# Fitting a nanobody to the helices of ribonuclease VapC

How do you grip a surface where oily side chains lie among charged ones? That was the problem posed by this site on ribonuclease VapC from unclassified Candidatus Bathyarchaeota. Its helices mix leucine and isoleucine with arginine, glutamate and aspartate, so a binder has to cover hydrocarbon without stranding polar groups away from water. All the structures and binding effects that follow were predicted by computation, and none was measured.

The target, possibly one domain of the protein: MNQQTMILDSNVLIKLIVNEPNSEKARRRIREVIEENFSLYTIDIALAESLNALWKHVKLHRDLQKREAESAAKDLKELYDSLNVITTRELLDEAVETALTWDITVYDSLYVAAAKKLRATLYTADQKLYNVSKKIVSSELLT

The starting nanobody: QVQLQESGGGLVQPGGSLRLSCAASGTGANLYNMGWYRQAPGKERELVASIIVGLDPSYAESVEGRFTISRDNVKNTLYLQMNSLKPEDTAMYYCRDFQHQSWGQGTQVTVSS

Here is the predicted structure of the unmutated complex.
Amino acid sequence: MNQQTMILDSNVLIKLIVNEPNSEKARRRIREVIEENFSLYTIDIALAESLNALWKHVKLHRDLQKREAESAAKDLKELYDSLNVITTRELLDEAVETALTWDITVYDSLYVAAAKKLRATLYTADQKLYNVSKKIVSSELLT
Amino acid sequence: QVQLQESGGGLVQPGGSLRLSCAASGTGANLYNMGWYRQAPGKERELVASIIVGLDPSYAESVEGRFTISRDNVKNTLYLQMNSLKPEDTAMYYCRDFQHQSWGQGTQVTVSS
């Protein structure tokens, strides 16, 4: 049996914890891939990115209260701890090369680099990232 | 390396109850994404219940309403409460750690008169 691996970006992580458009689709897909014995990964910066997205829900979108965000942050920690994590340091050379070659941020290139290193599918809710990453690695867009 | 040890199986009459336990140990052991599988003689191993971070617990249709998956993070133990047991529930029951791709050795449940 070949081990299949999926990389989750921070936008997918936040959708699993906070109800946003397509959150139900994300939850169904994650259950499906876990039951198909996929190995699930994210990168170390995804937690910080997800927490910042939570901050935006409170301060910019104004659709969460502070107490709700604190509860969601604990849930994000549990979700992050339930995934295998590859670090920026482990991805450094590939991420720099990818970012400079494809004119994307280092933040985005880390997800692509992780997918390359692990021969994994990148699962993202970010259309802009998907449009670039599909040229480089196996990619799946949450729609 | 995560190690899983099931216990709590046994012989029980139809309509009875059992509680299975799965103790997790080893480096990185946790109970975030866990499942119970079963395998009856001559059958393929099937998922019975799962608990996945961010999602509601899920159950196979054949056990819905009768089985309950739960975890105790202090004891680092996963449970399967099995009520209203039927002869067709007879199987070897296995604990699964999805994150680490680990299996336990199994515990036998036999439901018969």

Residues are numbered sequentially along each chain, with no antibody scheme. Each round mutated the nanobody's baseline, the best design up to that point, and was compared with it.

## Round 1: Y32W

We began in CDR1, where Tyr32 lay against the target's Glu78, Asp81 and Ser82. Y32W was predicted to be deleterious, and the starting design remained the baseline. Tryptophan touched the same residues, while the binder's Val53 lost contact with Ser82. The larger ring apparently gained nothing on this polar patch.

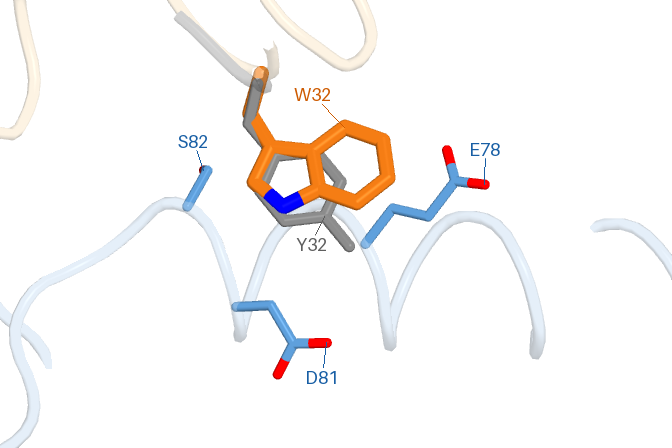
Y32W beside Glu78, Asp81 and Ser82, with the old side chain gray, the new one orange and target residues blue. Only one of the repeated predictions is pictured each time, with dashes for its possible hydrogen bonds; the text goes by what most predictions agree on, which may be fewer bonds.

## Round 2: S50P, I52D, L55R

In CDR2, Ser50 hydrogen-bonded to the target's Arg31, Ile52 packed against Arg31 and Ile34, and Leu55 against Arg27 and Arg31. With S50P, I52D and L55R together, predicted binding was sharply reduced, and the set was dropped. No reliable complex emerged. Charge beside Ile34, arginine facing arginines and a backbone-constraining proline were all plausible causes.

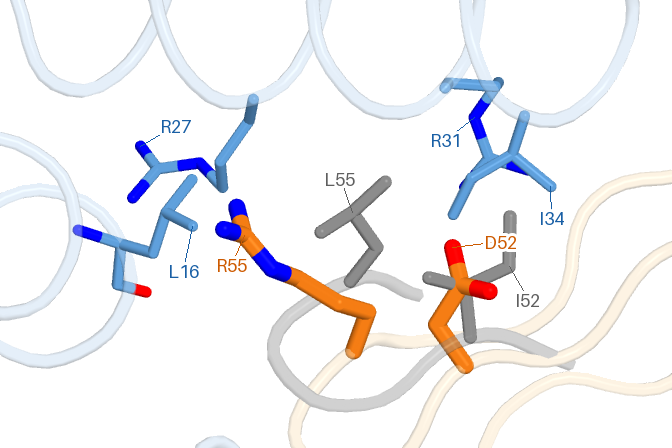
L55R and I52D, overlaid on the baseline's pose, with target Leu16, Arg27, Arg31 and Ile34.

## Round 3: G54F

Gly54, also in CDR2, only grazed the target's Leu16 and Arg27. G54F was predicted to be beneficial and entered the baseline. The new ring reached Ile17, Asp75, Glu78 and Leu79, although the binder's Val53 gave up packing against Glu78 and Ser82. Phenylalanine probably covered hydrophobic surface that glycine, having no side chain, had left open.

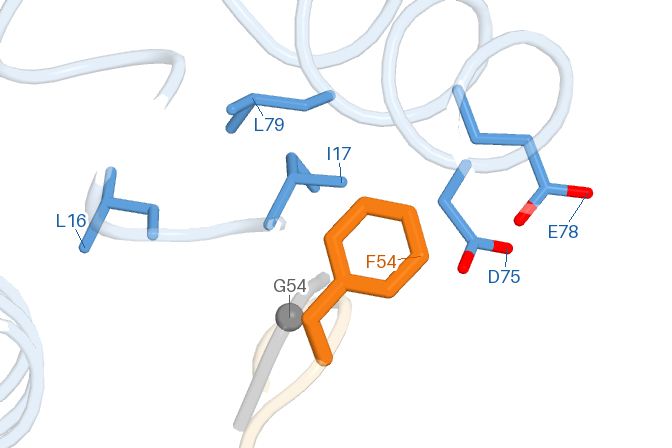
G54F with target Leu16, Ile17, Asp75, Glu78 and Leu79.

## Round 4: P57Y, S58Q, Q101T

This round combined P57Y and S58Q in CDR2 with Q101T in CDR3. Pro57 had brushed the target's Arg31, Ser58 had packed against it, and Gln101 had skimmed Gln3, Asn37, Phe38 and Ser39. The predicted effect was strongly negative, so the baseline stood. The variant could not be placed with confidence, and the modest original contacts did not explain why.

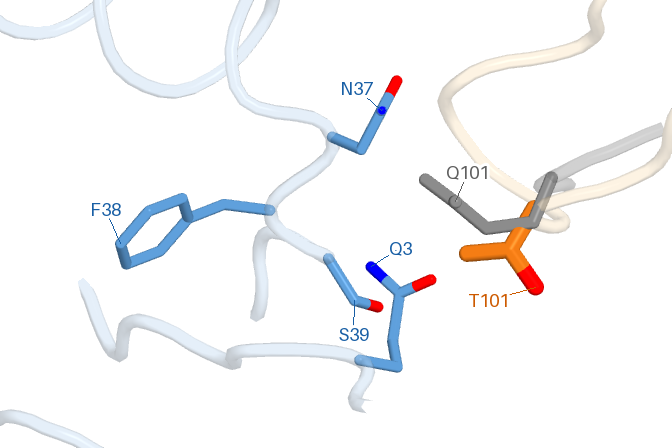
Q101T with target Gln3, Asn37, Phe38 and Ser39.

## Round 5: N33L, S50L, L55W

Next came N33L in CDR1, with S50L and L55W in CDR2. Asn33 had made only glancing contact with the target's Ile34 and Ser82. Ser50 had hydrogen-bonded to Arg31 and Glu35, and Leu55 had rested on Arg27 and Arg31.

Predicted binding was improved, and all three mutations were carried forward. Leu33 packed against Ser82, Leu50 against Arg31, and Trp55 against Leu16, Arg27 and Ile30. Added nonpolar contact seemingly outweighed the losses: Ser50's hydrogen bonds, the bond from the binder's Asp56 backbone to Arg31, and Phe54's packing against Glu78 and Leu79. This round alone could not divide the credit.

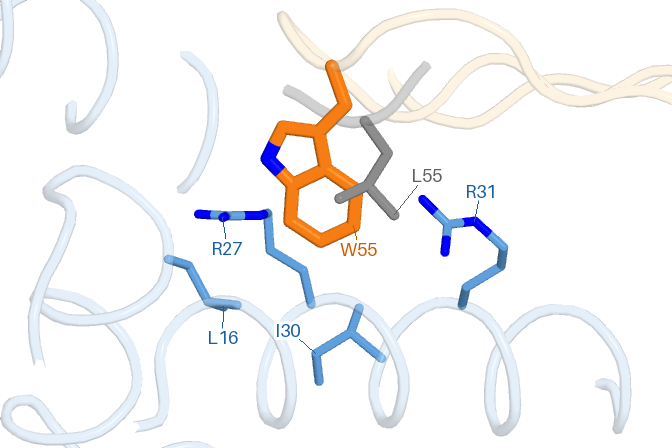
L55W with target Leu16, Arg27, Ile30 and Arg31.

## Round 6: V53Y, W55F, Q99L

Val53 now sat loosely by the target's Glu78, Leu79 and Ser82, while Trp55 covered Leu16, Arg27 and Ile30. Gln99, in CDR3, hydrogen-bonded to the backbone of Asp81, Ser82 and Leu83. The combination of V53Y, W55F and Q99L was predicted to be strongly deleterious and was set aside.

Tyr53 gained a hydrogen bond to Ser82, but Phe55 missed Leu16, and Leu99 kept only packing against Ser82. A leucine side chain cannot hydrogen-bond, so losing the grip on the target's backbone was a likely contributor.

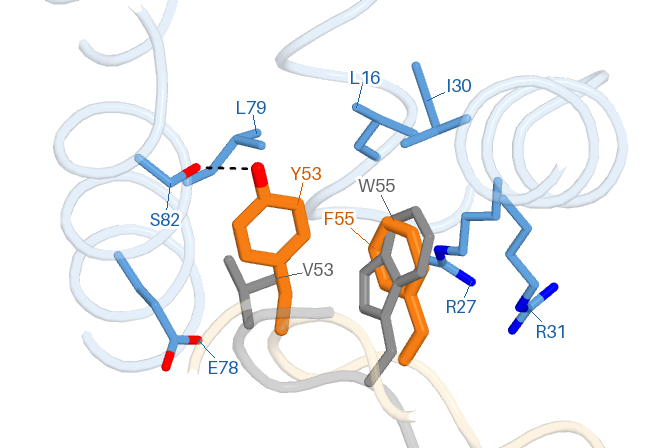
W55F and V53Y with target Leu16, Arg27, Ile30, Arg31, Glu78, Leu79 and Ser82.

## Round 7: Y32F, I52F, F98N

Y32F, I52F and F98N altered every CDR. Tyr32 had lain on the target's Glu78, Asp81 and Ser82, Ile52 on Arg31 and Ile34, and Phe98 on Ile34. Predicted binding fell steeply, and none was kept. Phe32 preserved tyrosine's contacts, Phe52 traded Arg31 for Leu79, and Asn98 hardly reached Ile34. Putting a small polar group where a ring had covered isoleucine may have been costly.

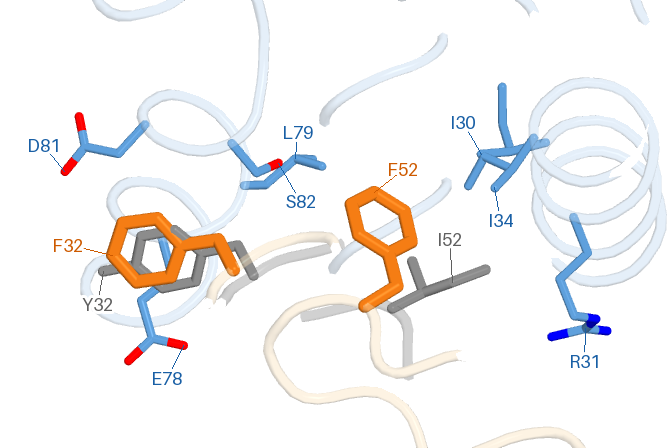
Y32F and I52F with target Ile30, Arg31, Ile34, Glu78, Leu79, Asp81 and Ser82.

## Round 8: L50N

Leu50 packed against the target's Arg31. For L50N the predicted effect was negative, so leucine stayed. Yet asparagine hydrogen-bonded to Arg31 and Glu35, and the binder's Asp56 regained its backbone bond to Arg31. Why did that not help? Such bonds must compete with water, and they probably repaid less than leucine's packing did.

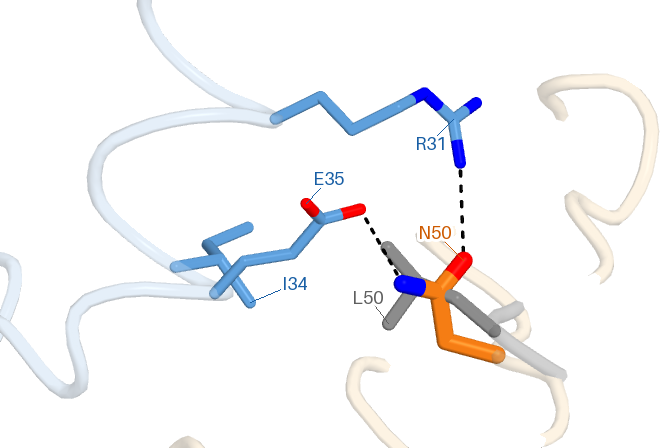
L50N with target Arg31, Ile34 and Glu35.

## Round 9: W55L

W55L restored the starting residue where tryptophan spanned the target's Leu16, Arg27 and Ile30. Predicted binding was reduced, and Trp55 was retained. Leucine touched Arg27 and Arg31 but missed Leu16 and Ile30, and contacts recovered elsewhere in CDR2 did not compensate. This isolated a contribution from tryptophan, most likely its reach onto that hydrophobic pair.

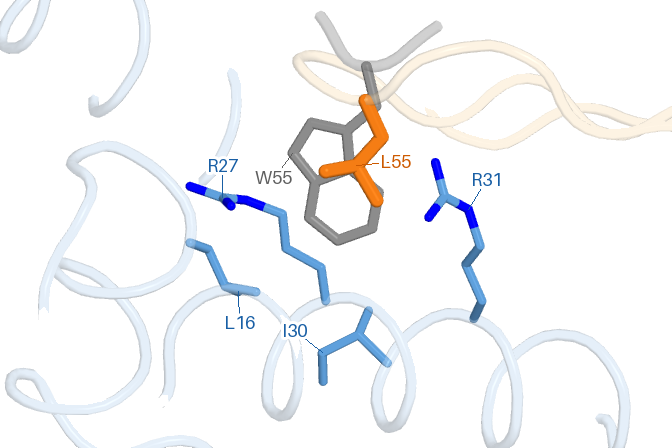
W55L with target Leu16, Arg27, Ile30 and Arg31.

## Round 10: Y32R

Y32R placed a positive charge where tyrosine met the target's Glu78, Asp81 and Ser82. It was predicted to be neutral, leaving the baseline as it was. Arginine kept the packing and formed salt bridges with Glu78 and Asp81, but it also approached the target's Lys77. That repulsion, and the cost of shedding water, may have cancelled the gain.

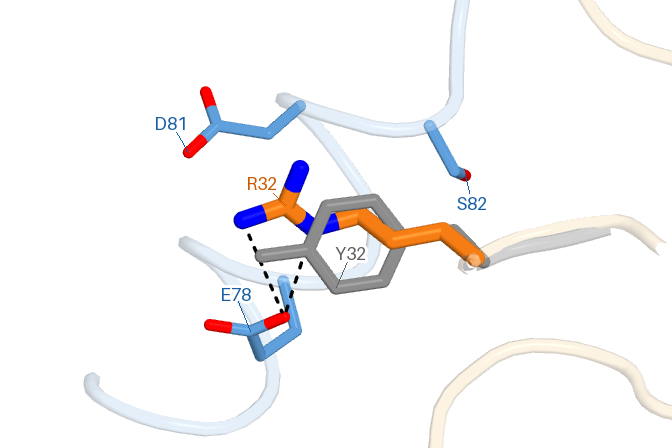
Y32R with target Glu78, Asp81 and Ser82.

## Round 11: W55Y, F98Y, Q99E

Here W55Y, F98Y and Q99E were made together. Trp55 had covered the target's Leu16, Arg27 and Ile30, Phe98 had contacted Ile34, and Gln99 had bonded to the backbone from Asp81 to Leu83. The predicted effect was severely negative, and the baseline held. No trustworthy binding geometry was found. One suspect was Glu99, since a carboxylate cannot donate hydrogen bonds to backbone carbonyls and would sit near Asp81.

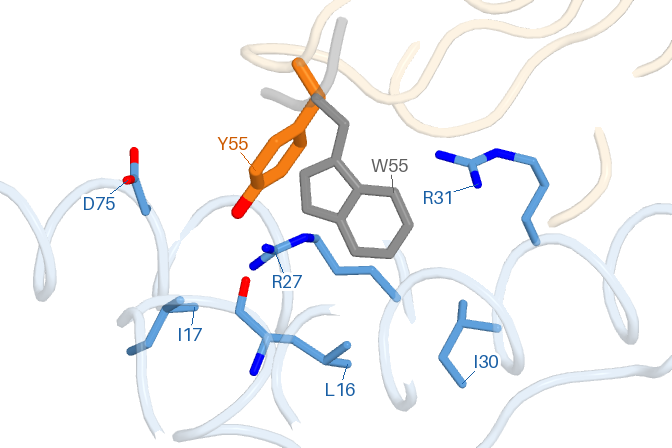
W55Y, overlaid on the baseline's pose, with target Leu16, Ile17, Arg27, Ile30, Arg31 and Asp75.

## Round 12: L33V, I52L, F98L

L33V, I52L and F98L exchanged hydrophobic residues for others. Leu33 had touched the target's Ser82, Ile52 its Arg31 and Ile34, and Phe98 its Ile34. Predicted binding was greatly reduced, and the set was discarded. Val33 shifted to Ile34 and Leu52 kept its partners, but Leu98 made only faint contact, and the binder's Phe54 slipped off Ile17. Shape seemed to matter as well as hydrophobicity.

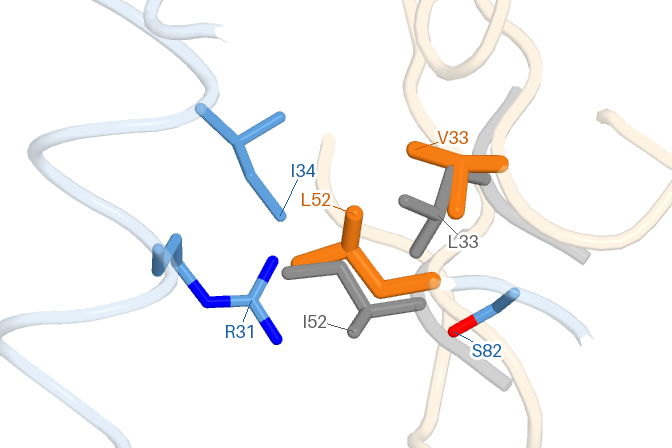
I52L and L33V with target Arg31, Ile34 and Ser82.

## Round 13: L33F

L33F enlarged the CDR1 side chain resting on the target's Ser82. It was predicted to be strongly deleterious, so Leu33 remained. The ring touched more of the target, reaching Ile34, Leu40, Ser82 and Leu83. However, the binder's Gln99 lost its bond to Asp81's backbone and its packing against Ser82, bonding instead to Leu40's backbone. The extra bulk probably pushed this neighbor out of position.

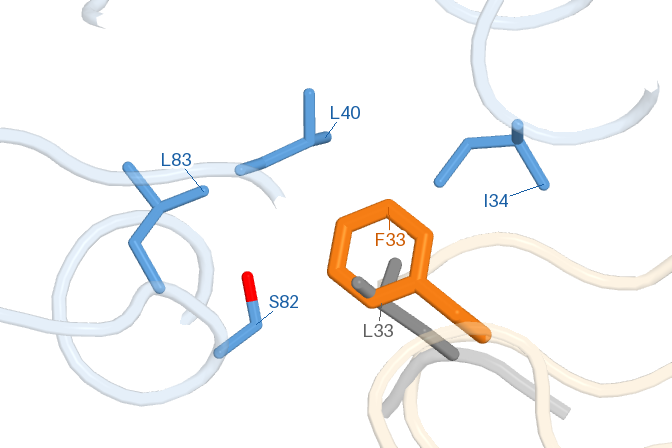
L33F with target Ile34, Leu40, Ser82 and Leu83.

## Round 14: F54G, S58T, F98I

Before F54G, S58T and F98I, Phe54 lay on the target's Ile17 and Asp75, Ser58 grazed Arg31, and Phe98 covered Ile34. Together the mutations had a large negative predicted effect and were not adopted. Thr58 packed against Arg31 and Ile98 still met Ile34, but Gly54 made no lasting contact. Removing that ring was a likely cause, given round 3.

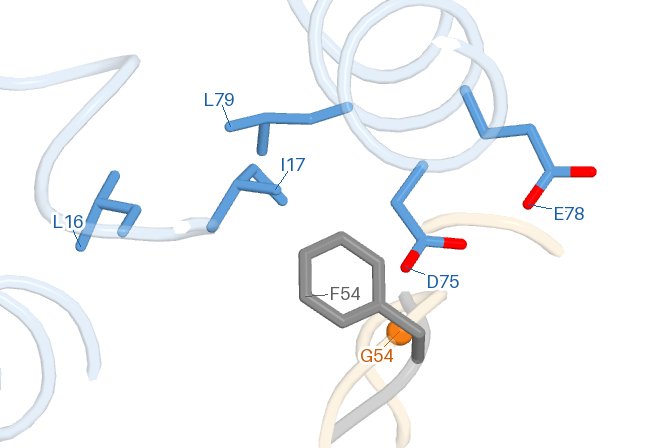
F54G with target Leu16, Ile17, Asp75, Glu78 and Leu79.

## Round 15: L33N, F54G, W55L

L33N, F54G and W55L all restored starting residues. Leu33 had contacted the target's Ser82, Phe54 its Ile17 and Asp75, and Trp55 its Leu16, Arg27 and Ile30. Predicted binding dropped sharply, and the baseline was kept. Asn33 and Gly54 scarcely met the target, and Leu55 retreated to Arg27 and Arg31. The loss exceeded that from W55L alone, consistent with both rings contributing.

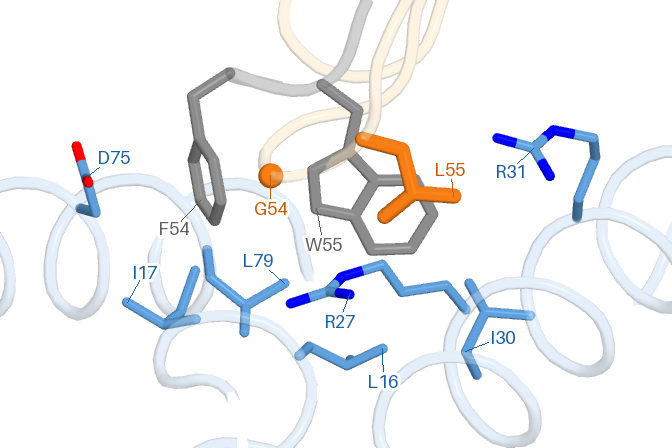
W55L and F54G with target Leu16, Ile17, Arg27, Ile30, Arg31, Asp75 and Leu79.

## Round 16: A29S, Y32N, R96Y

A29S and Y32N in CDR1 were joined by R96Y in CDR3. Ala29 had no persistent contact, Tyr32 lay on the target's Glu78, Asp81 and Ser82, and Arg96 hydrogen-bonded to Asn37. The predicted effect was positive, and this variant became the baseline.

Ser29 stayed clear of the target. Asn32 bonded to Glu78's backbone and packed against Glu78 and Ser82, while Tyr96 both bonded to and packed against Asn37. The binder's Asn30 also reached Asp81's backbone, and its framework Arg71 formed a salt bridge with Glu78. A smaller residue at 32 may have let these groups approach, though no mutation was tested separately.

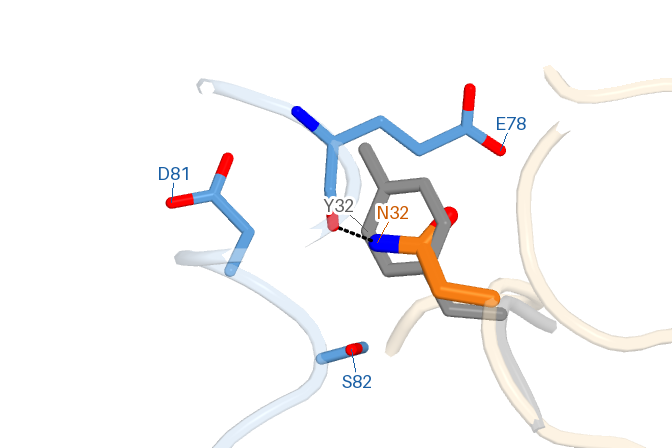
Y32N with target Glu78, Asp81 and Ser82.

## Round 17: W55Y

W55Y, this time alone, replaced the indole lying across the target's Leu16, Arg27 and Ile30. Predicted binding was greatly reduced, and tryptophan stayed. Tyrosine bonded to Arg27's backbone and packed against Arg27 and Arg31, but left Leu16 and Ile30. The binder's Arg71 also lost its salt bridge with Glu78. As with leucine, uncovering the hydrophobic pair was a likely cost.

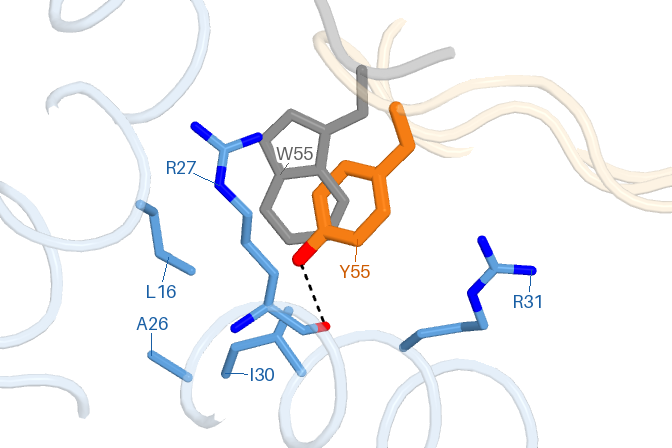
W55Y with target Leu16, Ala26, Arg27, Ile30 and Arg31.

## What this target asked of a binder

The best design came from round 16 and carried A29S, Y32N, N33L, S50L, G54F, L55W and R96Y. Its modelled interface was confident, and its predicted binding was greatly improved over the start.

Its sequence: QVQLQESGGGLVQPGGSLRLSCAASGTGSNLNLMGWYRQAPGKERELVALIIVFWDPSYAESVEGRFTISRDNVKNTLYLQMNSLKPEDTAMYYCYDFQHQSWGQGTQVTVSS

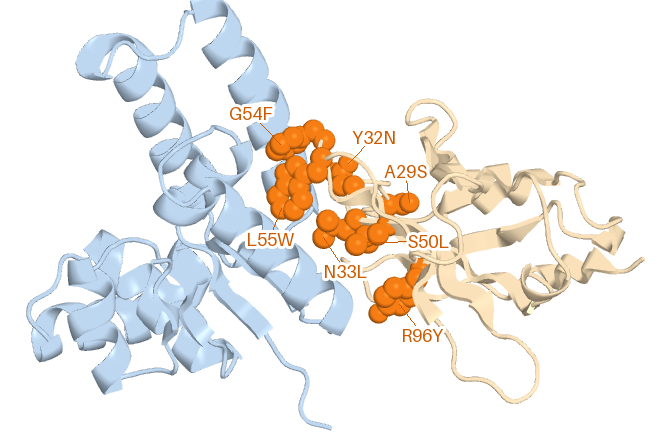
The final complex, with the target pale blue, the binder pale orange and side chains differing from the start as orange spheres.

The predictions favored large hydrophobic rings in CDR2: Phe54 against the target's Ile17 and Asp75, and Trp55 across Leu16, Arg27 and Ile30. They preferred leucine to asparagine at binder position 50, beside Arg31 and Glu35, and leucine to phenylalanine at 33. Ile52 and Phe98 covered the target's Ile34. Every set that changed them fared much worse, although neither was tested alone.

Around this core, the favored design used polar groups. Gln99 held the target's backbone from Asp81 to Leu83, Asn30 and Asn32 bonded to backbone at Asp81 and Glu78, Arg71 paired with Glu78, and Tyr96 met Asn37. Their individual contributions remained uncertain.

The predictions argued against shrinking the rings at binder positions 54 and 55, adding bulk at 32 or 33, and trading nonpolar packing for hydrogen bonds. New contacts were no guarantee of better predicted binding, especially when they displaced a neighbor or left hydrophobic surface uncovered.